The target is a pyridoxamine 5'-phosphate oxidase family protein from Saccharopolyspora.

Target sequence: MALSAQEREQFLAEPHTGSLAVAWTNGRAPMTVPIWYHYSPGEELWISTGAQSRKAEAIRAAGRFSLLAQRIEPTVRYVSVEGPVTRIEAGSEEASRRMAERYLPPEAAANFVEYERTELGEHVTIYMRPEHWLSAEMGSF

Starting minibinder sequence: GREEEIRRLLALVEALREVNPQKAAAATEGRVEDVLRDIEDGKDEELSDEEIADALGLVERFVERVLSEEEREQVARALARR

Here is the predicted structure of the unmutated complex.
Amino acid sequence: MALSAQEREQFLAEPHTGSLAVAWTNGRAPMTVPIWYHYSPGEELWISTGAQSRKAEAIRAAGRFSLLAQRIEPTVRYVSVEGPVTRIEAGSEEASRRMAERYLPPEAAANFVEYERTELGEHVTIYMRPEHWLSAEMGSF
Amino acid sequence: GREEEIRRLLALVEALREVNPQKAAAATEGRVEDVLRDIEDGKDEELSDEEIADALGLVERFVERVLSEEEREQVARALARR
């Protein structure tokens, strides 16, 4: 059973580990990898990645990507959303903190933000406008 | 040697994925992800020694700095199980 618009937005707003899918330019099937994502209902979805990562290159070349979020407990449910990239910004400590606090408790989030600042180098924040949705509530096993 | 570092990297990533998949996603993002992909694609000859050491060091520092003490203990136990 598909989710209502409100239900799918609320599900995506929960901090699930996302599955990113983006077209390759090399003729291979889409790159599909786990990723942290940020989403609030009614707003653009965004991700952060190294400015020179192959993921960032593929997204720039394709101009769009898909994000799948799913769970298996208490019931099996997924939401998939896709759309165009609307902007790419230089990474910031504020963006890093918002992402880290979504997935980590406060002390670990602060440690991750510092780790990111000191170790990971230049990164970008990539925004996508959700345009096409697919979802299902599938019940418990 | 570089072979030992590759083995250590893969073992550590596997242990981290077992302990906390959401944190593993963050720890293996970006250039770590690109190194892991090259290894899985059989292209480890195209990686420099520095790229391998960098990826290993990044994951090691993530484990040290971002995981809780309990999670670090769980990673250590997972590594000991081989």

All structures and binding effects described here are computational predictions, not experimental measurements.

## Mutant 1

What happens when binder Glu29, in the loop between helices 2 and 3, is shortened to Asp?

The substitution is predicted to be advantageous. Asp keeps the hydrogen bond to target Thr49 and the salt bridge with target Lys55, although it no longer rests against Thr49. A shorter acid may hold the same polar partners with less flexibility to give up. This mutant becomes the parent.

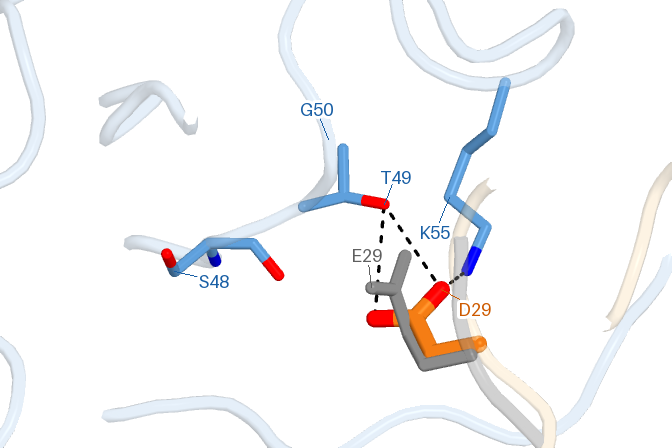
Binder Glu29 to Asp near target Thr49 and Lys55, with the old side chain gray, the new one orange and target residues blue. Dashes in these pictures mark polar contacts in a single prediction; a bond that most other predictions lack is treated as absent in the text.

## Mutant 2

How does the binder respond to Ala26 to Ile in helix 2?

The modelled interaction gets much weaker. Ala26 lies against target Trp36 and Phe112, whereas the Ile mutant cannot be placed reliably on the target. These aromatic rings probably leave room for a methyl group and little more. The parent keeps Ala26.

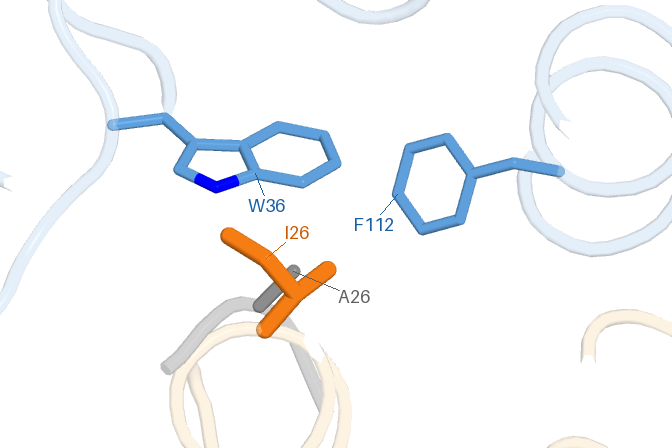
Binder Ala26 to Ile beside target Trp36 and Phe112.

## Mutant 3

Does Ser48 to Thr, in a binder loop, make a difference?

It is predicted to be tolerated, with essentially no change. Neither side chain makes lasting contact with the target, so the extra methyl group presumably has little to affect. Ser48 stays.

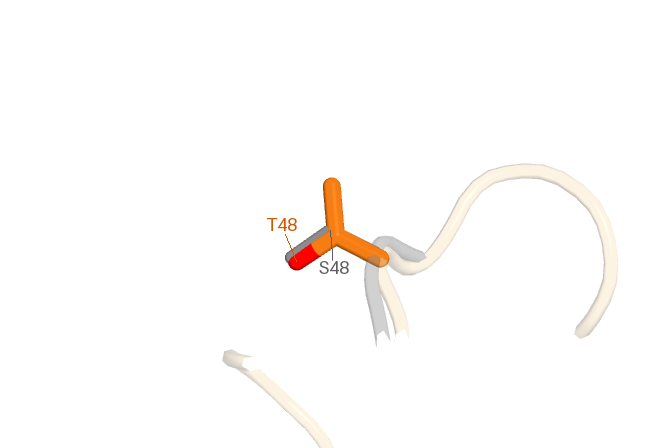
Binder Ser48 to Thr, with no target residue near enough to draw.

## Mutant 4

What is the effect of Glu33 to Pro in binder helix 3?

This is expected to reduce affinity sharply. Binder Glu33 touches target Val33 and forms a salt bridge with target Lys55, but no dependable complex emerges with Pro. Proline lacks the backbone hydrogen used in helical bonding and may distort the helix. The parent is unchanged.

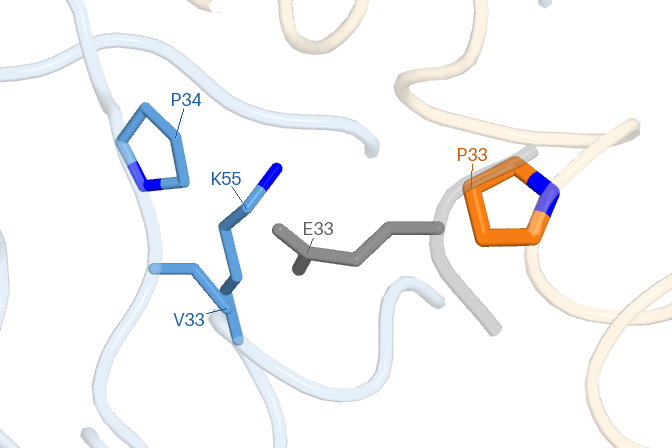
Binder Glu33 to Pro with target Val33, Pro34 and Lys55.

## Mutant 5

At the same binder position, how does Glu33 to Tyr fare?

The mutant is a far poorer predicted binder and is set aside. Tyr contacts target Met31 and Val33 but gives up the salt bridge with Lys55. Elsewhere, binder Gln22 loses its hydrogen bond to target Thr17, and binder Arg61 leaves target Tyr115. Binder Ala25 gains contact with target Pro34, while binder Arg37 approaches the similarly charged target Arg28. These scattered changes suggest that the bulky ring shifts how the binder sits.

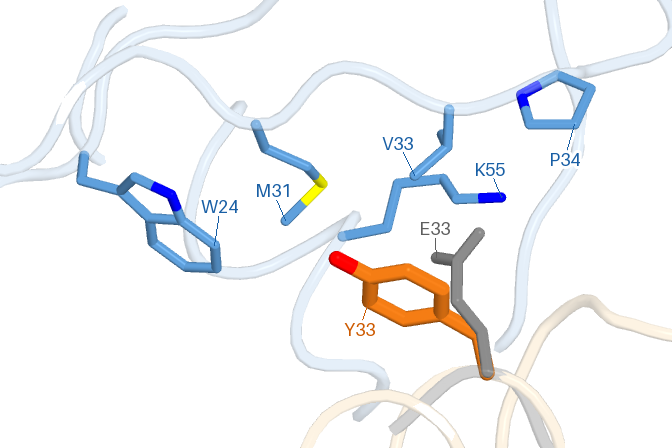
Binder Glu33 to Tyr among target Trp24, Met31, Val33, Pro34 and Lys55.

## Mutant 6

What follows from Asn20 to Ser, in the loop before binder helix 2?

The modelled interaction gets stronger. Neither residue steadily touches the target, so direct contacts do not explain the gain. Nearby, binder Ala25 now meets target Pro34, perhaps through a small adjustment of helix 2, though that contact also appears in the unfavorable mutant 5. Ser20 joins Asp29 in the parent.

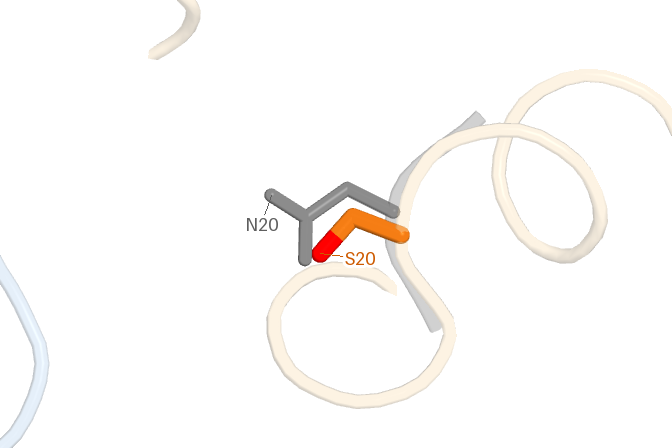
Binder Asn20 to Ser, with no target residue within drawing range.

## Mutant 7

What if the binder takes both Asp29 to Phe in the loop and Leu58 to His in helix 4?

The pair is predicted to be highly damaging. Phe29 trades polar bonds with target Thr49 and Lys55 for packing against Thr49, Gly50, Glu116 and Leu120. His58 retains the backbone hydrogen bond to target Tyr115 and adds hydrogen bonds to Glu119, but loses contact with Leu120.

The changes spread: binder Gln22 loses hydrogen bonds to target Pro15 and Trp36, and binder Arg31 loses its bond to the target Glu119 backbone. The new contacts apparently fail to compensate, although neither substitution can be blamed alone. Both are dropped.

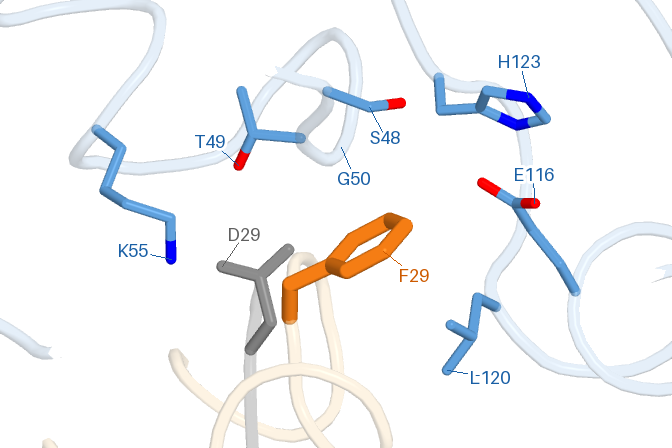
Binder Asp29 to Phe amid target residues including Thr49, Gly50, Lys55, Glu116 and Leu120.

## Mutant 8

How does Asp38 to Glu, which lengthens an acid in binder helix 3, compare with the parent?

It is expected to reduce affinity. Either acid forms a salt bridge with target Arg54, so the contacts offer no clear explanation. The longer chain may reach that partner in a less comfortable conformation. Asp38 is retained.

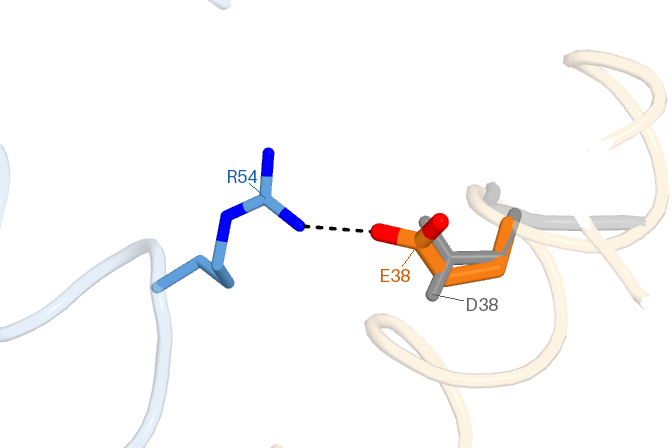
Binder Asp38 to Glu next to target Arg54.

## Mutant 9

What does shortening Gln22 to Asn do in binder helix 2?

Predicted affinity stays about level. Asn preserves the hydrogen bond to target Thr17 and the bond from its own backbone to target Trp36. It loses Gln's contacts with target Pro15 and Tyr103, but its side chain now bonds to and lies against Trp36. The exchange seems roughly even, and the parent keeps Gln22.

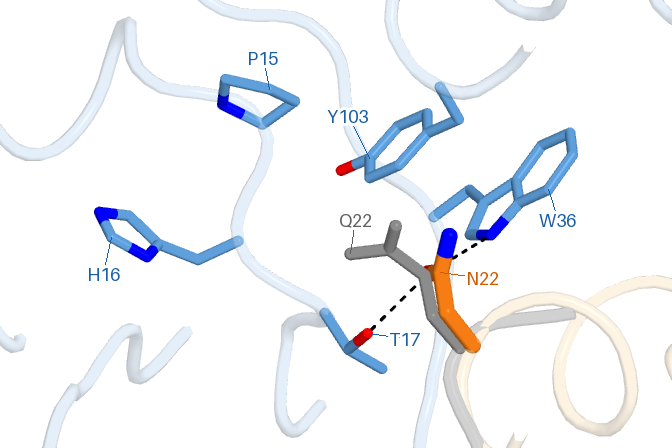
Binder Gln22 to Asn with target Pro15, His16, Thr17, Trp36 and Tyr103.

## Mutant 10

How do Glu33 to Lys in binder helix 3 and Arg65 to Gln in helix 4 work together?

They give a much poorer predicted binder, with no trustworthy bound arrangement. In the parent, Glu33 pairs with target Lys55, while Arg65 pairs with target Glu119 and bonds through its backbone to target Asn111. Lys33 would put positive charges close together, and Gln65 cannot form a salt bridge. Either or both could matter, and neither is kept.

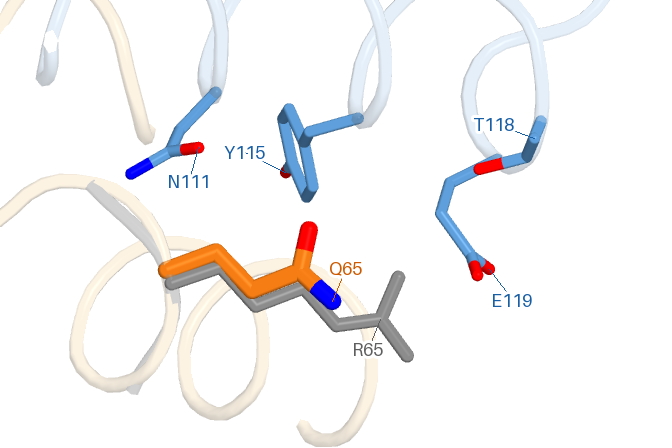
Binder Arg65 to Gln, overlaid on the parent's pose, near target Asn111, Tyr115, Thr118 and Glu119.

## Mutant 11

What comes of combining Asp34 to Glu and Asp38 to Phe in binder helix 3?

A large drop in affinity is expected. Both original residues engage target Arg54, Asp34 by packing and a hydrogen bond to its backbone, Asp38 by a salt bridge. Neither replacement holds on to the target, and binder Gln22 also loses hydrogen bonds to target Pro15 and Trp36. Releasing Arg54 plausibly unsettles the wider interface, though each substitution's share is unknown. Both aspartates stay.

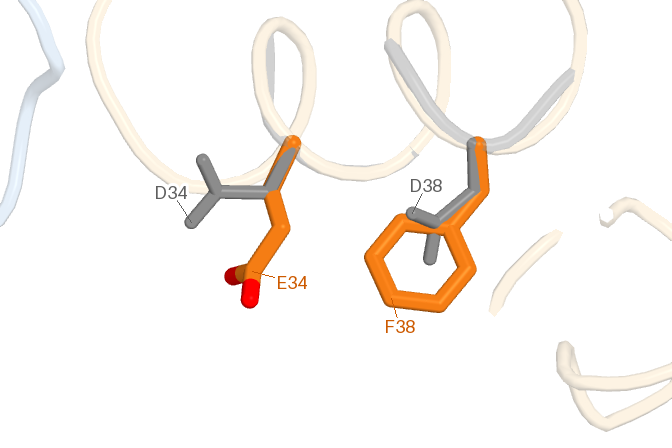
Binder Asp34 to Glu and Asp38 to Phe, with the parent overlaid on the new pose and no target residue close enough to draw.

## Mutant 12

Back in binder helix 2, what is the result of Ala26 to Tyr?

The substitution is predicted to be severely damaging. Alanine's fit against target Trp36 and Phe112 gives way to an uncertain binding position. Aromatic rings can stack, but only with enough space, and the results for Ile and Tyr both suggest that space is lacking. Ala26 remains.

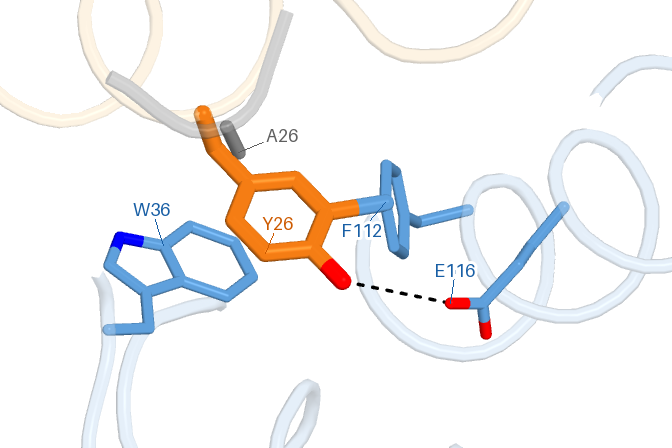
Binder Ala26 to Tyr beside target Trp36, Phe112 and Glu116.

## Mutant 13

How does binder helix 4 take Arg61 to Phe together with Val66 to Tyr?

The modelled interaction weakens greatly. In the parent, Arg61 lies along target Tyr115 and forms a salt bridge with Glu119, while Val66 nestles against target Phe112 and Tyr115. The mutant has no reliable placement. Lost charge pairing at 61 and crowding at 66 are both plausible causes, and the parent stands.

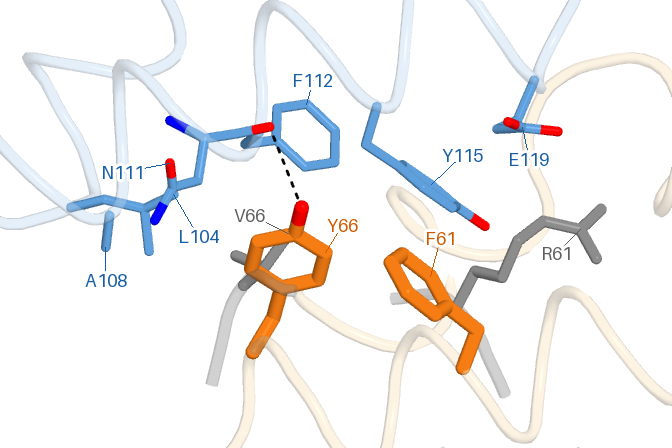
Binder Arg61 to Phe and Val66 to Tyr near target residues including Phe112, Tyr115 and Glu119.

## Mutant 14

What about Arg31 to Lys in binder helix 3, paired with Val66 to Gln in helix 4?

Predicted binding is far weaker, and the complex is too uncertain to assign new contacts. Arg31 normally hydrogen bonds to the backbone of target Glu119 and Leu120, which lysine's smaller charged tip may struggle to span. Gln66 would bring a polar amide to the aromatic surface that Val covers. Their effects cannot be separated, and neither is carried forward.

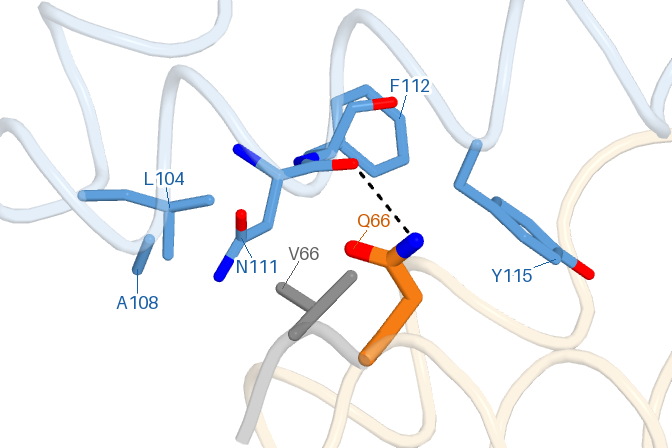
Binder Val66 to Gln with target Leu104, Ala108, Asn111, Phe112 and Tyr115.

## Mutant 15

What results from Thr28 to Val in a binder loop plus Arg37 to Phe in helix 3?

The combination is expected to enhance affinity. Arg37 touches target Trp24 but sits near the positive charge of target Arg54. Phe removes that like-charge pairing and settles against target Trp24, Met31 and Val33, a nonpolar patch suited to its ring. Position 28 has no persistent target contact before or after, making Phe37 the likelier contributor, but neither substitution is tested alone. Both enter the parent.

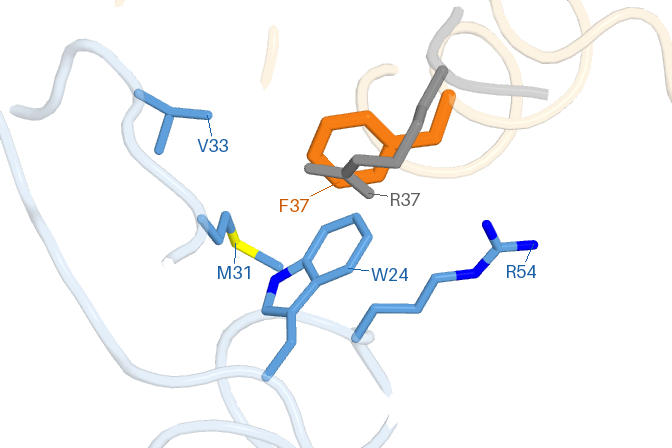
Binder Arg37 to Phe among target Trp24, Met31, Val33 and Arg54.

## Mutant 16

What happens when Glu33 to Gln removes a charge from binder helix 3?

The substitution is predicted to be tolerated, leaving the mutant about equal to the parent. Gln still touches target Val33 but has no salt bridge with target Lys55. That bridge therefore seems dispensable in this parent, and the earlier losses with Pro and Tyr more likely reflect backbone strain and bulk. Glu33 is retained.

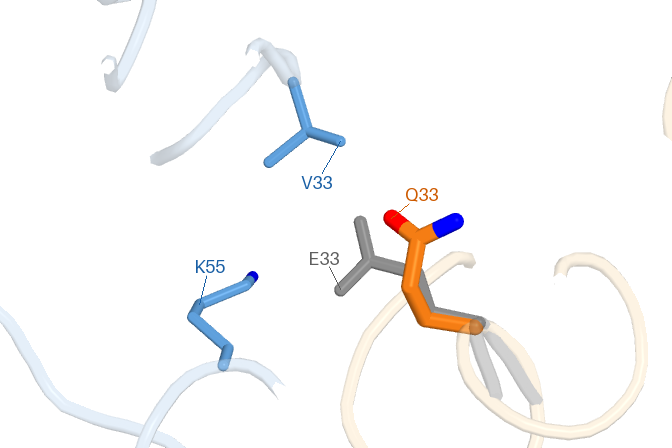
Binder Glu33 to Gln beside target Val33 and Lys55.

## What the predictions favor

The best design is mutant 15, which carries Asn20 to Ser, Thr28 to Val, Glu29 to Asp and Arg37 to Phe. It is a far better predicted binder than the starting design, and its interface is modelled with confidence.

Final sequence: GREEEIRRLLALVEALREVSPQKAAAAVDGRVEDVLFDIEDGKDEELSDEEIADALGLVERFVERVLSEEEREQVARALARR

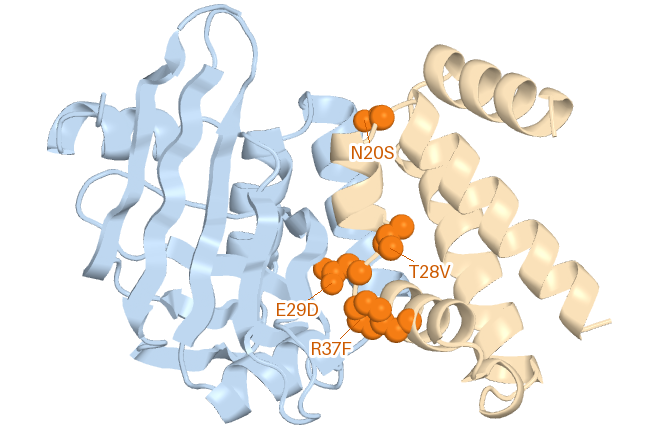
The whole final complex, with the target pale blue, the binder pale orange and side chains that differ from the start as orange spheres.

In and around binder helix 2, the predictions favor tiny Ala26 against target Trp36 and Phe112, accept either Gln or Asn at 22, and prefer Ser to Asn at 20. The following loop does best with a short acid at 29, facing target Thr49 and Lys55.

In helix 3, the favored pattern has Arg31 reaching the target backbone, aspartates at 34 and 38 holding target Arg54, and Phe37, introduced alongside Val28, covering the nonpolar patch at target Trp24. Position 33 suits Glu or Gln. In helix 4, nonpolar Leu58, Phe62 and Val66 meet the surface around target Phe112, Tyr115 and Leu120, while Arg61 and Arg65 pair with target Glu119. The evidence for this helix comes only from modelled contacts and paired substitutions.

The predictions argue against bulk at 26, Pro or Tyr at 33, and a longer acid at 38. They also discourage combinations that replace established salt bridges with aromatic rings, even when new contacts appear.